Interviewer: The target is the DUF2958 domain-containing protein from Halarsenatibacter silvermanii: MQLLTGEMRERLPTPEEIREEDDPKALAKFFHPTSGWSWYATAFDPEREIFLGLVDGQFLEYGTFSLAELEKASGALGLGVERDRFFDPLPISKLREKLERGEHV

The starting binder is a nanobody, numbered sequentially along its chain: QVQLQESGGGLVQAGGSLRLSCAASGIDIEDYDMAWYRQTPGKQRERIAIIFIFGIPIYVDSVKGRFTISRDDAKNTMYLQMNSLIPEDTAVYYCNLIKFLIGGSESFWGRGTQVTVSS

The predicted pose of the binder on its target:
């Protein structure tokens, strides 16, 4: 599965474009089916090919994660990271609340 | 071996300024997001500022406008300029480097430096 489409590259803001937003929107979700990890992108830097967003792993942490690392991932049964095509964008503050309560997003 | 060394802490009067430094050795900071945390006795450590590898900072509301995080990747050092200090800023300040990897995170911590703000 292509994680970052050309359409998404055009629609995702750069980190600089959202630098002054207090509560940016999560606009895309990636997930690793076998580990249960998820990544929620608020921005993408096309020069470095890195995302800014929320990482739901051992802890919820807002930071950077690379497209290349997501694309290299593999797990049990050869399953890699996938893009959630049904993800509805929402503010990071609301996303944190849902994730901390264990709600599906 | 990776080491992070904070410096620049100390005693300062309310309204004053301090500049904290975090010098890294054994690792190149250019590959990491970098943050400052602080902790008072009996409370959990809180992240007060982070600067991403593309140089954009984020602050918690209690320090926004007063503190400035910066990084100098050529000197392998991160800074925290702390202005308009108030007694509530009294804490141990820790620097943190973090990189998210698939299946985990890579994180390093400094030993901390005490900041005491007297009225």
């Amino acid at each position: 599965m292509q994680l970052l489409t050309g359409e998404m590259r055009e629609r995702l803001p750069t980190p600089e474009e959202i630098r002054e937003e207090d509560d940016p929107k999560a606009l895309a979700k990636f997930f690793h089916p076998t580990s249960g990890w998820s990544w929620y992108a608020t921005a993408f830097d096309p020069e470095r090919e890195i995302f800014l967003g929320l990482v739901d792993g051992q802890f919820l942490e807002y930071g950077t994660f690379s497209l290349a690392e997501l694309e290299k991932a593999s797990g049990a049964l050869g399953l890699g990271v996938e893009r959630d095509r049904f993800f509805d964008p929402l503010p990071i503050s609301k996303l944190r609340e849902k994730l901390e309560r264990g709600e599906h997003v | 071996q990776v080491q992070l060394q904070e410096s620049g802490g100390g005693l300062v009067q309310a309204g004053g300024s301090l500049r904290l430094s975090c010098a890294a050795s054994g690792i190149d900071i250019e590959d990491y997001d970098m943050a400052w945390y602080r902790q008072t006795p009996g409370k959990q450590r809180e992240r007060i500022a982070i600067i991403f590898i593309f140089g954009i900072p984020i602050y918690v509301d209690s320090v926004k406008g007063r503190f400035t995080i910066s990084r100098d990747d050529a000197k392998n050092t991160m800074y925290l300029q702390m202005n308009s200090l108030i007694p509530e800023d009294t804490a141990v300040y820790y620097c943190n480097l973090i990189k998210f990897l698939i299946g985990g995170s890579e994180s390093f911590w400094g030993r901390g430096t005490q900041v005491t703000v007297s009225s």

Designer: All structures and binding effects here are computed rather than measured, so they may be mistaken.

Interviewer: The first candidate pairs I53L in CDR2 with G103A in CDR3. I53 rests against target I50, and G103 grazes target W37. Would you keep it or drop it?

Designer: Either way; predicted binding hardly shifts, so the starting design remains the incumbent. Leucine keeps the I50 contact, and alanine only brushes target H32, S35, W37 and W39, probably too lightly to matter.

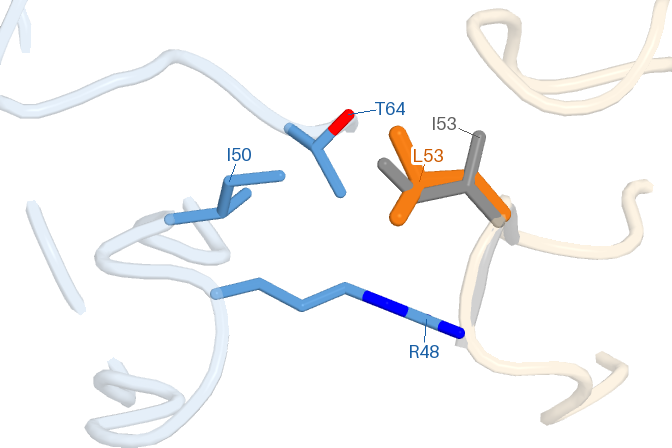
I53L near target R48, I50 and T64, with the old side chain gray, the new one orange and target residues blue. In every panel, a dashed line is a polar contact in that particular model; some don't hold up in repeat predictions, and the text doesn't count them.

Interviewer: Do I53F and I102E improve binding, or are they a liability? I53 contacts target I50, while I102 lies against target W39, E69, L70 and A73.

Designer: They're a large predicted liability, leaving no reliable pose. Glutamate may be unwelcome in a mostly hydrophobic patch beside acidic target E69, but the bulky phenylalanine could also contribute.

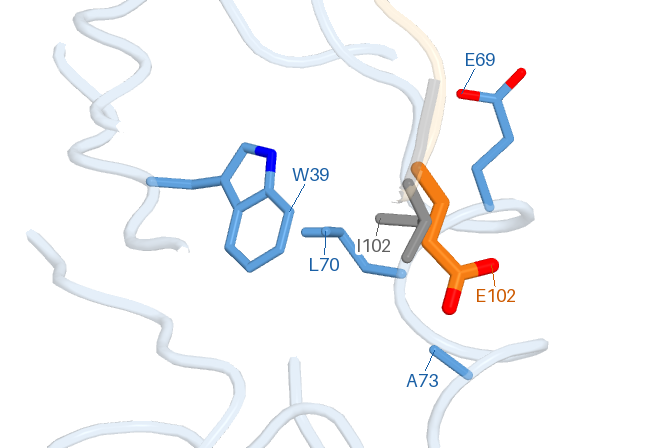
I102E with target W39, E69, L70 and A73.

Interviewer: S105 in CDR3 has no consistent contact with the target. Does S105N do anything to binding at all?

Designer: Yes, it's predicted to strengthen it, and this becomes the incumbent. Asparagine brushes target W37 and E61, and binder F100 gains contact with target T64. Such small changes don't clearly explain the gain.

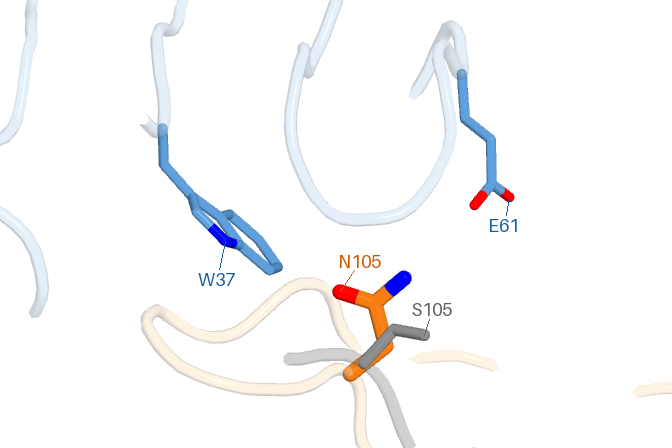
S105N with target W37 and E61.

Interviewer: F52 in CDR2 lies across target L52, Y62, G63 and T64. Does F52Y impair binding?

Designer: Yes, modelled binding is impaired. Tyrosine keeps those contacts and adds a hydrogen bond to the target's Y62 backbone. However, although binder R47 gains a salt bridge to target E61, binder K64 loses one to target D22, and binder F100 leaves target T64. Accommodating the hydroxyl may cost more than its bond returns.

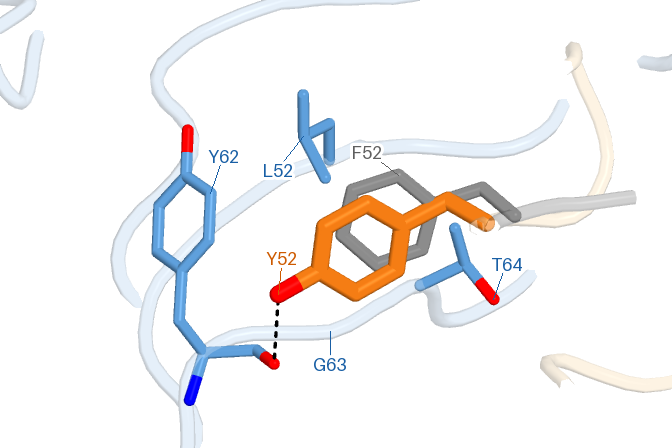
F52Y with target L52, Y62, G63 and T64.

Interviewer: Also in CDR2, F54 touches target P15, L52 and T64, and P57 skims target R19. Do F54L and P57R weaken or strengthen the association?

Designer: They weaken it greatly in the prediction, and no dependable pose emerges. Losing the aromatic ring, freeing the backbone from proline or placing a positive charge near target R19 could each be responsible.

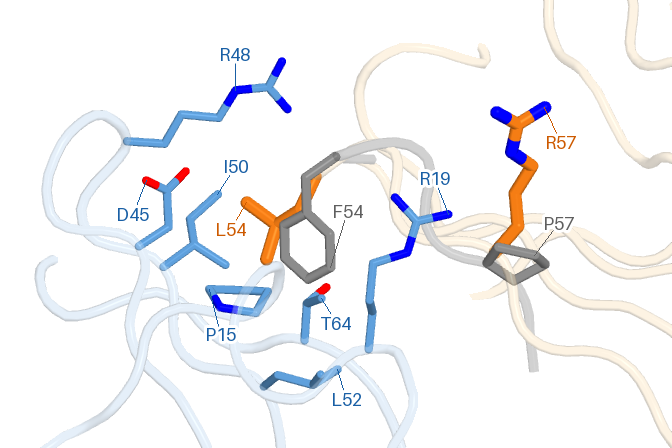
F54L and P57R with target P15, R19, I50, L52 and T64.

Interviewer: Would you keep or drop I102G with G103I? In the incumbent, I102 sits on target W39 and L70, and G103 just reaches target W37.

Designer: Keep it; computed binding improves, making this the incumbent. The isoleucine effectively moves one position along, where it meets target H32, S35, W37, W39 and A73. Binder F100 trades target G63 and T64 for W37. The aromatic patch probably suits a hydrophobic side chain, and glycine may help the loop deliver it, though their contributions can't be separated.

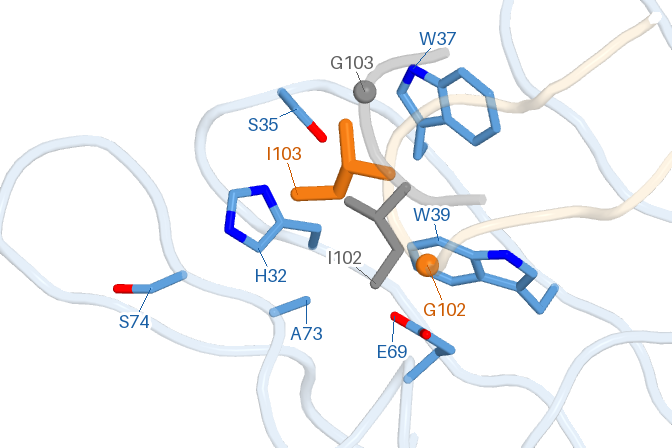
I102G and G103I with target H32, S35, W37, W39, E69 and A73.

Interviewer: I103 now covers that patch, while G102 lightly touches target W37, W39, E69 and L70. Are G102Q and I103L an improvement or a liability?

Designer: A severe liability, by prediction. Glutamine contacts target W39, E69 and V81 and hydrogen-bonds to E69 and L70. But leucine retains only target H32 and W37, and binder F100 loses W37. The new bonds may come at the expense of the loop's packing.

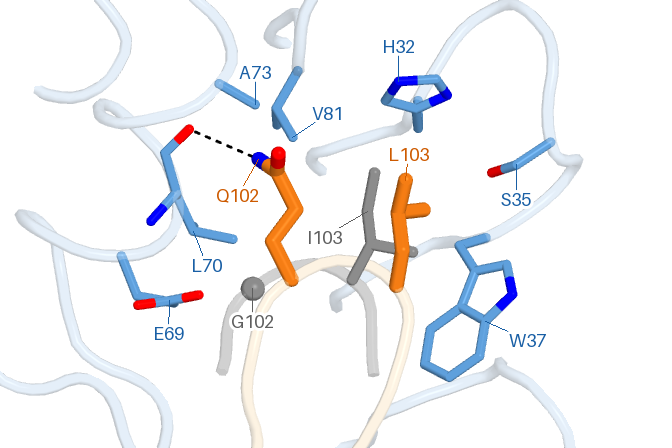
G102Q and I103L with target H32, S35, W37, E69, L70 and V81.

Interviewer: D33 in CDR1 hydrogen-bonds to both the side chain and backbone of target T64, and I58 in CDR2 leans on target Y62. Do D33E and I58V affect binding at all?

Designer: Yes, they're expected to weaken it. Valine still reaches target Y62, but glutamate loses the backbone bond to target T64, and CDR3's contacts rearrange. The longer acid may fit that bonding geometry poorly, although valine could share the blame.

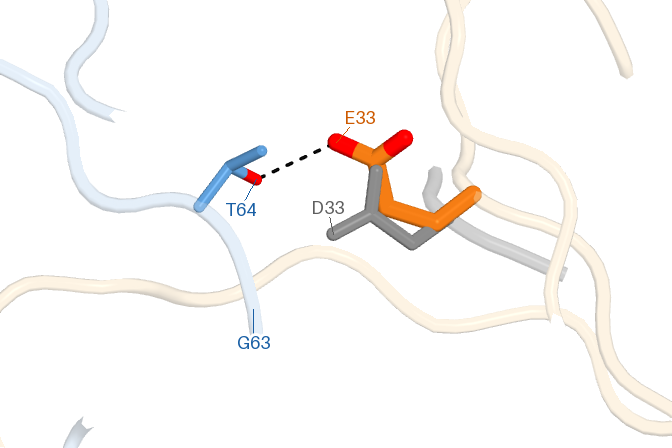
D33E with target G63 and T64.

Interviewer: I53 rests on target R48 and I50, and I98 in CDR3 grazes target E61. Do I53V and I98L impair binding?

Designer: No, predicted binding improves, and this is the new incumbent. Valine only skims target R48, I50 and T64, and leucine has no lasting target contact. Binder F54, though, gains target I50. A smaller neighbor may let that ring settle, but neither substitution is tested alone.

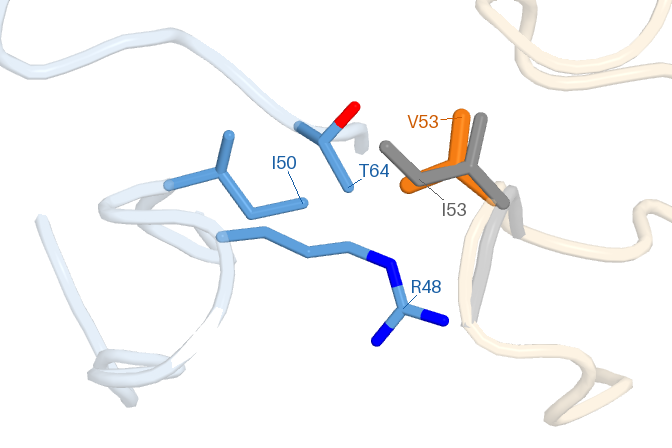
I53V with target R48, I50 and T64.

Interviewer: Does D33L, replacing the aspartate bonded to target T64, weaken or strengthen the association?

Designer: It weakens it sharply in the model, with no trustworthy pose. Leucine is similar in size but its side chain cannot hydrogen-bond, which suggests those bonds anchor the binder.

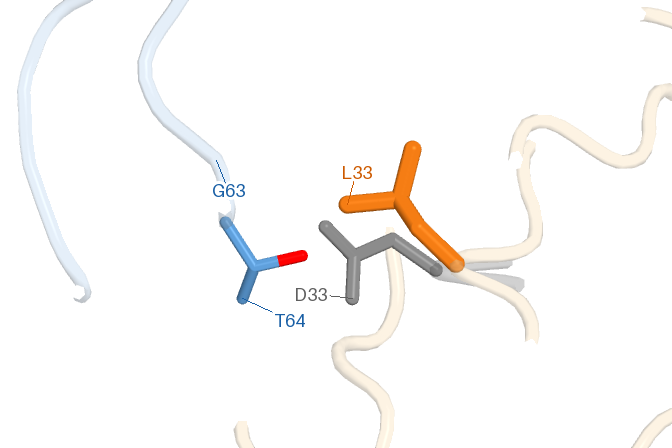
D33L with target G63 and T64.

Interviewer: I56 in CDR2 lies against target P15 and R19. Is I56R one to keep or drop?

Designer: Drop it; predicted binding suffers. Arginine stays against target R19 but loses P15, probably trading a useful hydrophobic contact for an encounter between like charges.

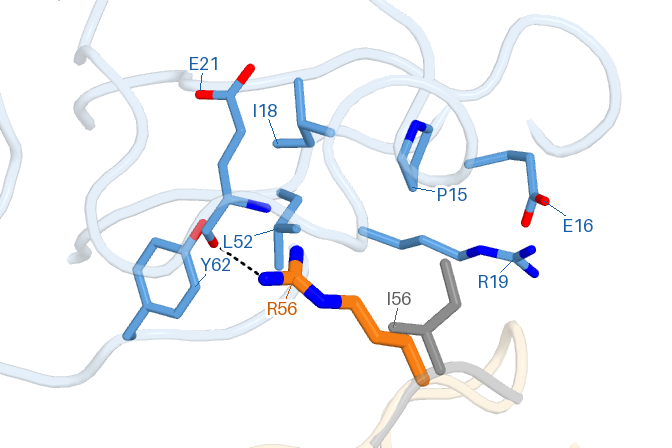
I56R with target P15, E16, R19 and Y62.

Interviewer: F54 now touches target P15, I50, L52 and T64, while L101 in CDR3 brushes target E69. Do F54Y and L101M help, or are they a liability?

Designer: They're a computed liability. Methionine remains peripheral, and tyrosine loses target L52, even as binder I56 picks up target E16. The hydroxyl may displace the ring from its hydrophobic seat, though methionine's part is unresolved.

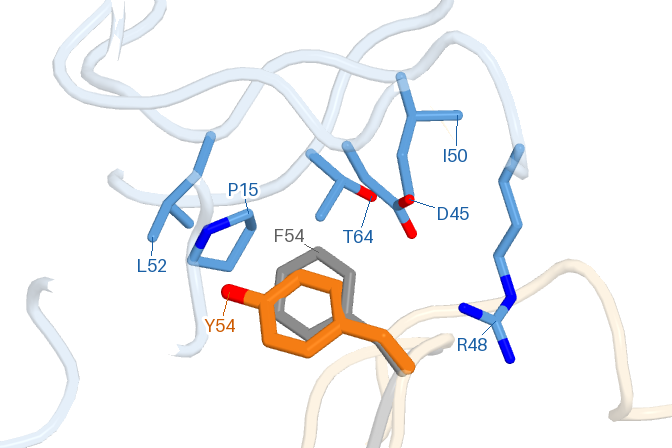
F54Y with target P15, I50, L52 and T64.

Interviewer: P57 skims target R19, and G102 sits lightly by target W37, W39, E69 and L70. Do P57S and G102K do anything to binding?

Designer: Yes, they're predicted to weaken it greatly. Serine makes no stable contact. Lysine forms a salt bridge with target E69, but binder F100 loses target W37, and binder I103 loses target S35 and A73. As with glutamine, a side chain at 102 seems to disturb its neighbors; losing proline may hurt too.

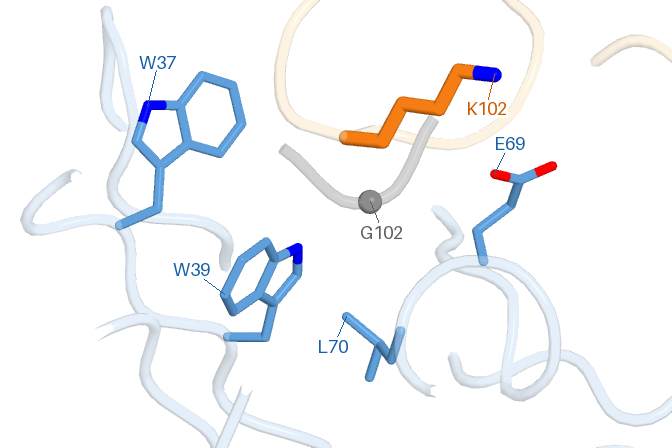
G102K with target W37, W39, E69 and L70.

Interviewer: Do D33Q and F100L impair binding? D33 holds target T64, and F100 in CDR3 rests on target W37, V55 and E61.

Designer: Yes, modelled binding is badly impaired. Glutamine keeps only the backbone bond to target T64, and leucine contacts target V55 and G63 while missing W37 and E61. Binder R47 also loses its bond to target Y62's backbone. Two anchors are probably compromised together.

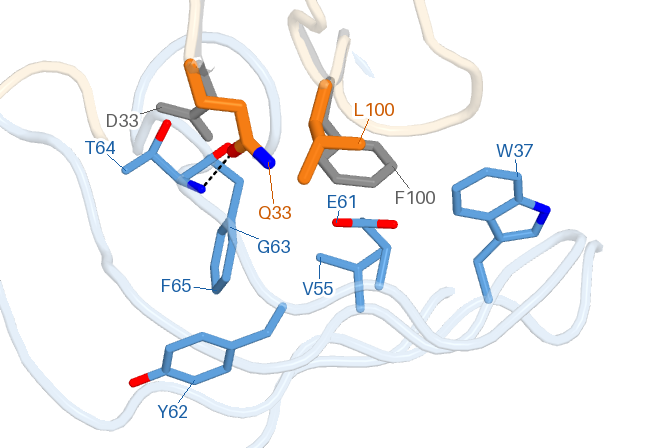
D33Q and F100L with target W37, V55, E61, G63 and T64.

Interviewer: F54 sits among target P15, I50, L52 and T64, and N105 grazes target W37. Do F54W and N105G weaken or strengthen the association?

Designer: Neither, as predicted, so the incumbent stays. Tryptophan keeps the ring's contacts and adds hydrogen bonds with target D45 and R19, while glycine has no steady partner. The pose shifts: binder D31 gains a salt bridge to target R48, but binder D33 loses its bond to target T64's backbone, and binder F100 leaves target W37. Gains and losses apparently cancel.

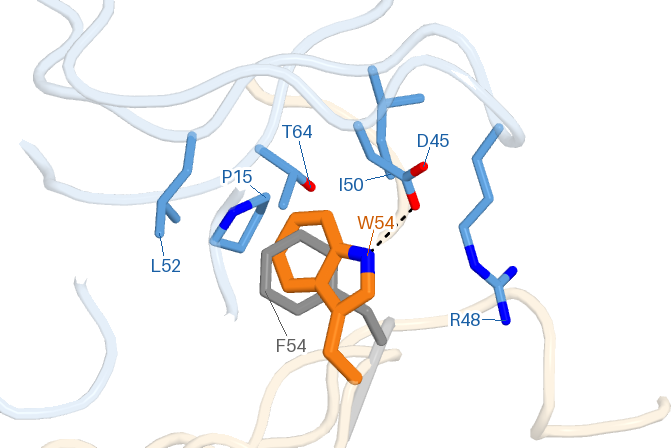
F54W with target P15, D45, I50, L52 and T64.

Interviewer: V53 lightly touches target R48, I50 and T64, and P57 just reaches target R19. Would you keep V53T with P57H?

Designer: I'd drop it; expected binding suffers. Threonine still brushes target I50 and T64, and histidine finds no regular partner. These contacts explain little; added polarity beside I50 or a less constrained CDR2 might matter.

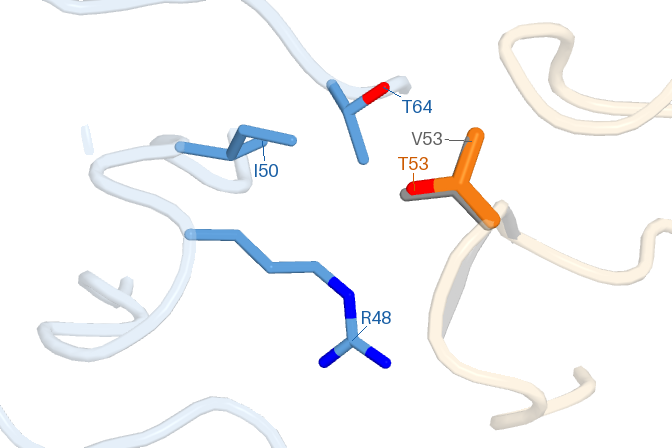
V53T with target R48, I50 and T64.

Interviewer: I103 contacts target H32, S35, W37, W39 and A73. Is I103L alone an improvement or a liability?

Designer: Neither; it's predicted to be about neutral, and isoleucine stays. Leucine retains target H32, W37 and W39, suggesting that the aromatic contacts matter most. This also points to G102Q as the likelier culprit in their earlier pairing.

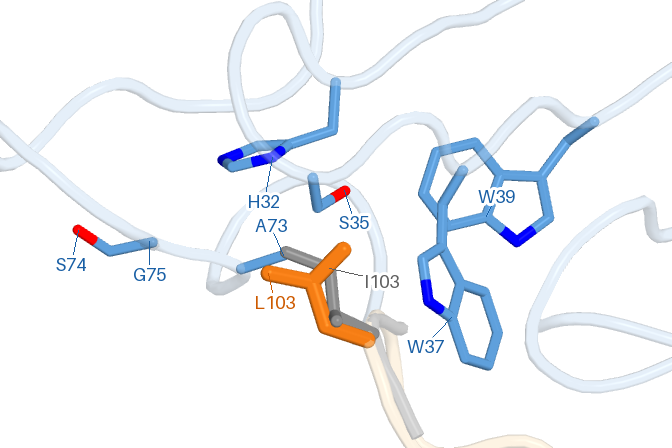
I103L with target H32, S35, W37, W39 and A73.

Interviewer: Do F54L and I58T change binding at all? F54 covers target P15, I50, L52 and T64, and I58 meets target Y62.

Designer: Yes, they weaken it in the prediction. Leucine keeps target P15 and I50 but exchanges L52 and T64 for D45 and R48, while threonine loses target Y62. Both probably give up useful hydrophobic packing.

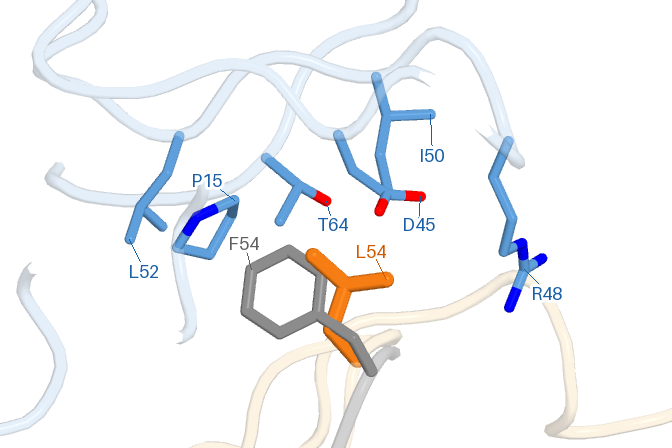
F54L with target P15, D45, R48, I50, L52 and T64.

Interviewer: F52 spans target L52, Y62, G63 and T64, while G102 grazes target W37, W39, E69 and L70. Do F52H and G102I impair binding?

Designer: Yes, computed binding is heavily impaired. Histidine holds only target L52 and Y62. Isoleucine regains its original contacts, but binder F100 loses target W37, F54 loses target L52, and R47 loses its bond to target Y62. The smaller, more polar ring and a crowded CDR3 could both contribute.

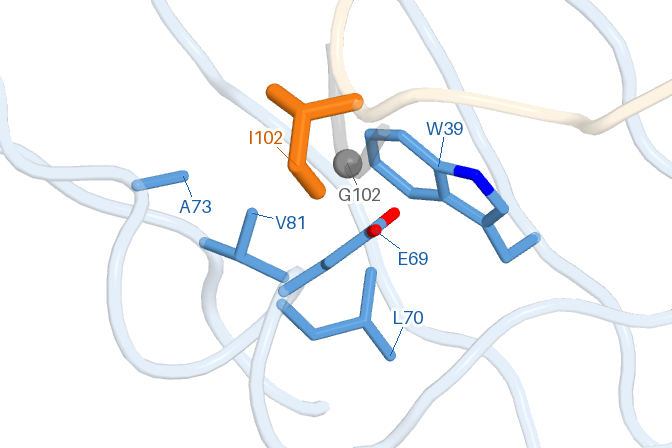
G102I with target W39, E69, L70 and A73.

Interviewer: Which design comes out best overall?

Designer: The incumbent carrying I53V, I98L, I102G, G103I and S105N. It has a confidently modelled interface and is predicted to bind far better than the start.

Its sequence is: QVQLQESGGGLVQAGGSLRLSCAASGIDIEDYDMAWYRQTPGKQRERIAIIFVFGIPIYVDSVKGRFTISRDDAKNTMYLQMNSLIPEDTAVYYCNLLKFLGIGNESFWGRGTQVTVSS

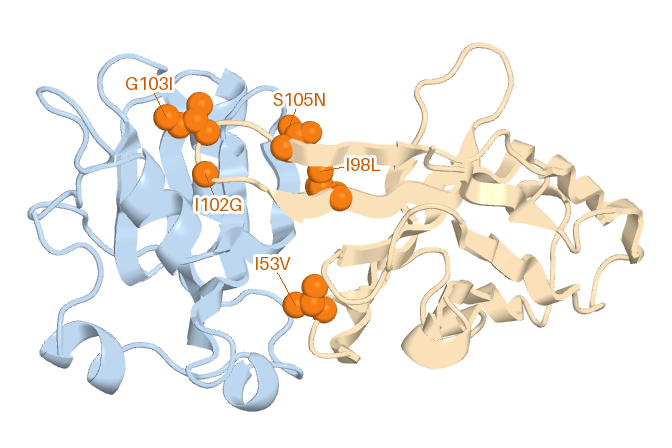
The final complex, with the target pale blue, the binder pale orange and side chains that differ from the start as orange spheres.

Interviewer: What does this target want from a binder?

Designer: The predictions favor aspartate at binder position 33, bonded to target T64, alongside a hydrophobic CDR2: F52 across target L52 and Y62 to T64, F54 on target P15, I50 and L52, I56 on target P15 and R19, and I58 on target Y62. In CDR3, they favor F100 against target W37, V55 and E61, then glycine at 102 followed by isoleucine or leucine against target H32, W37 and W39. In the framework, R47 and K64 form salt bridges with target E61 and D22, respectively.

They argue against replacing binder D33, making 52 more polar or putting arginine at 56. With less certainty, because the substitutions come in pairs, they discourage removing P57, shrinking F54 or F100, or adding a large side chain at 102 beside I103. Here, a new hydrogen bond or salt bridge seldom appears to repay disturbed packing.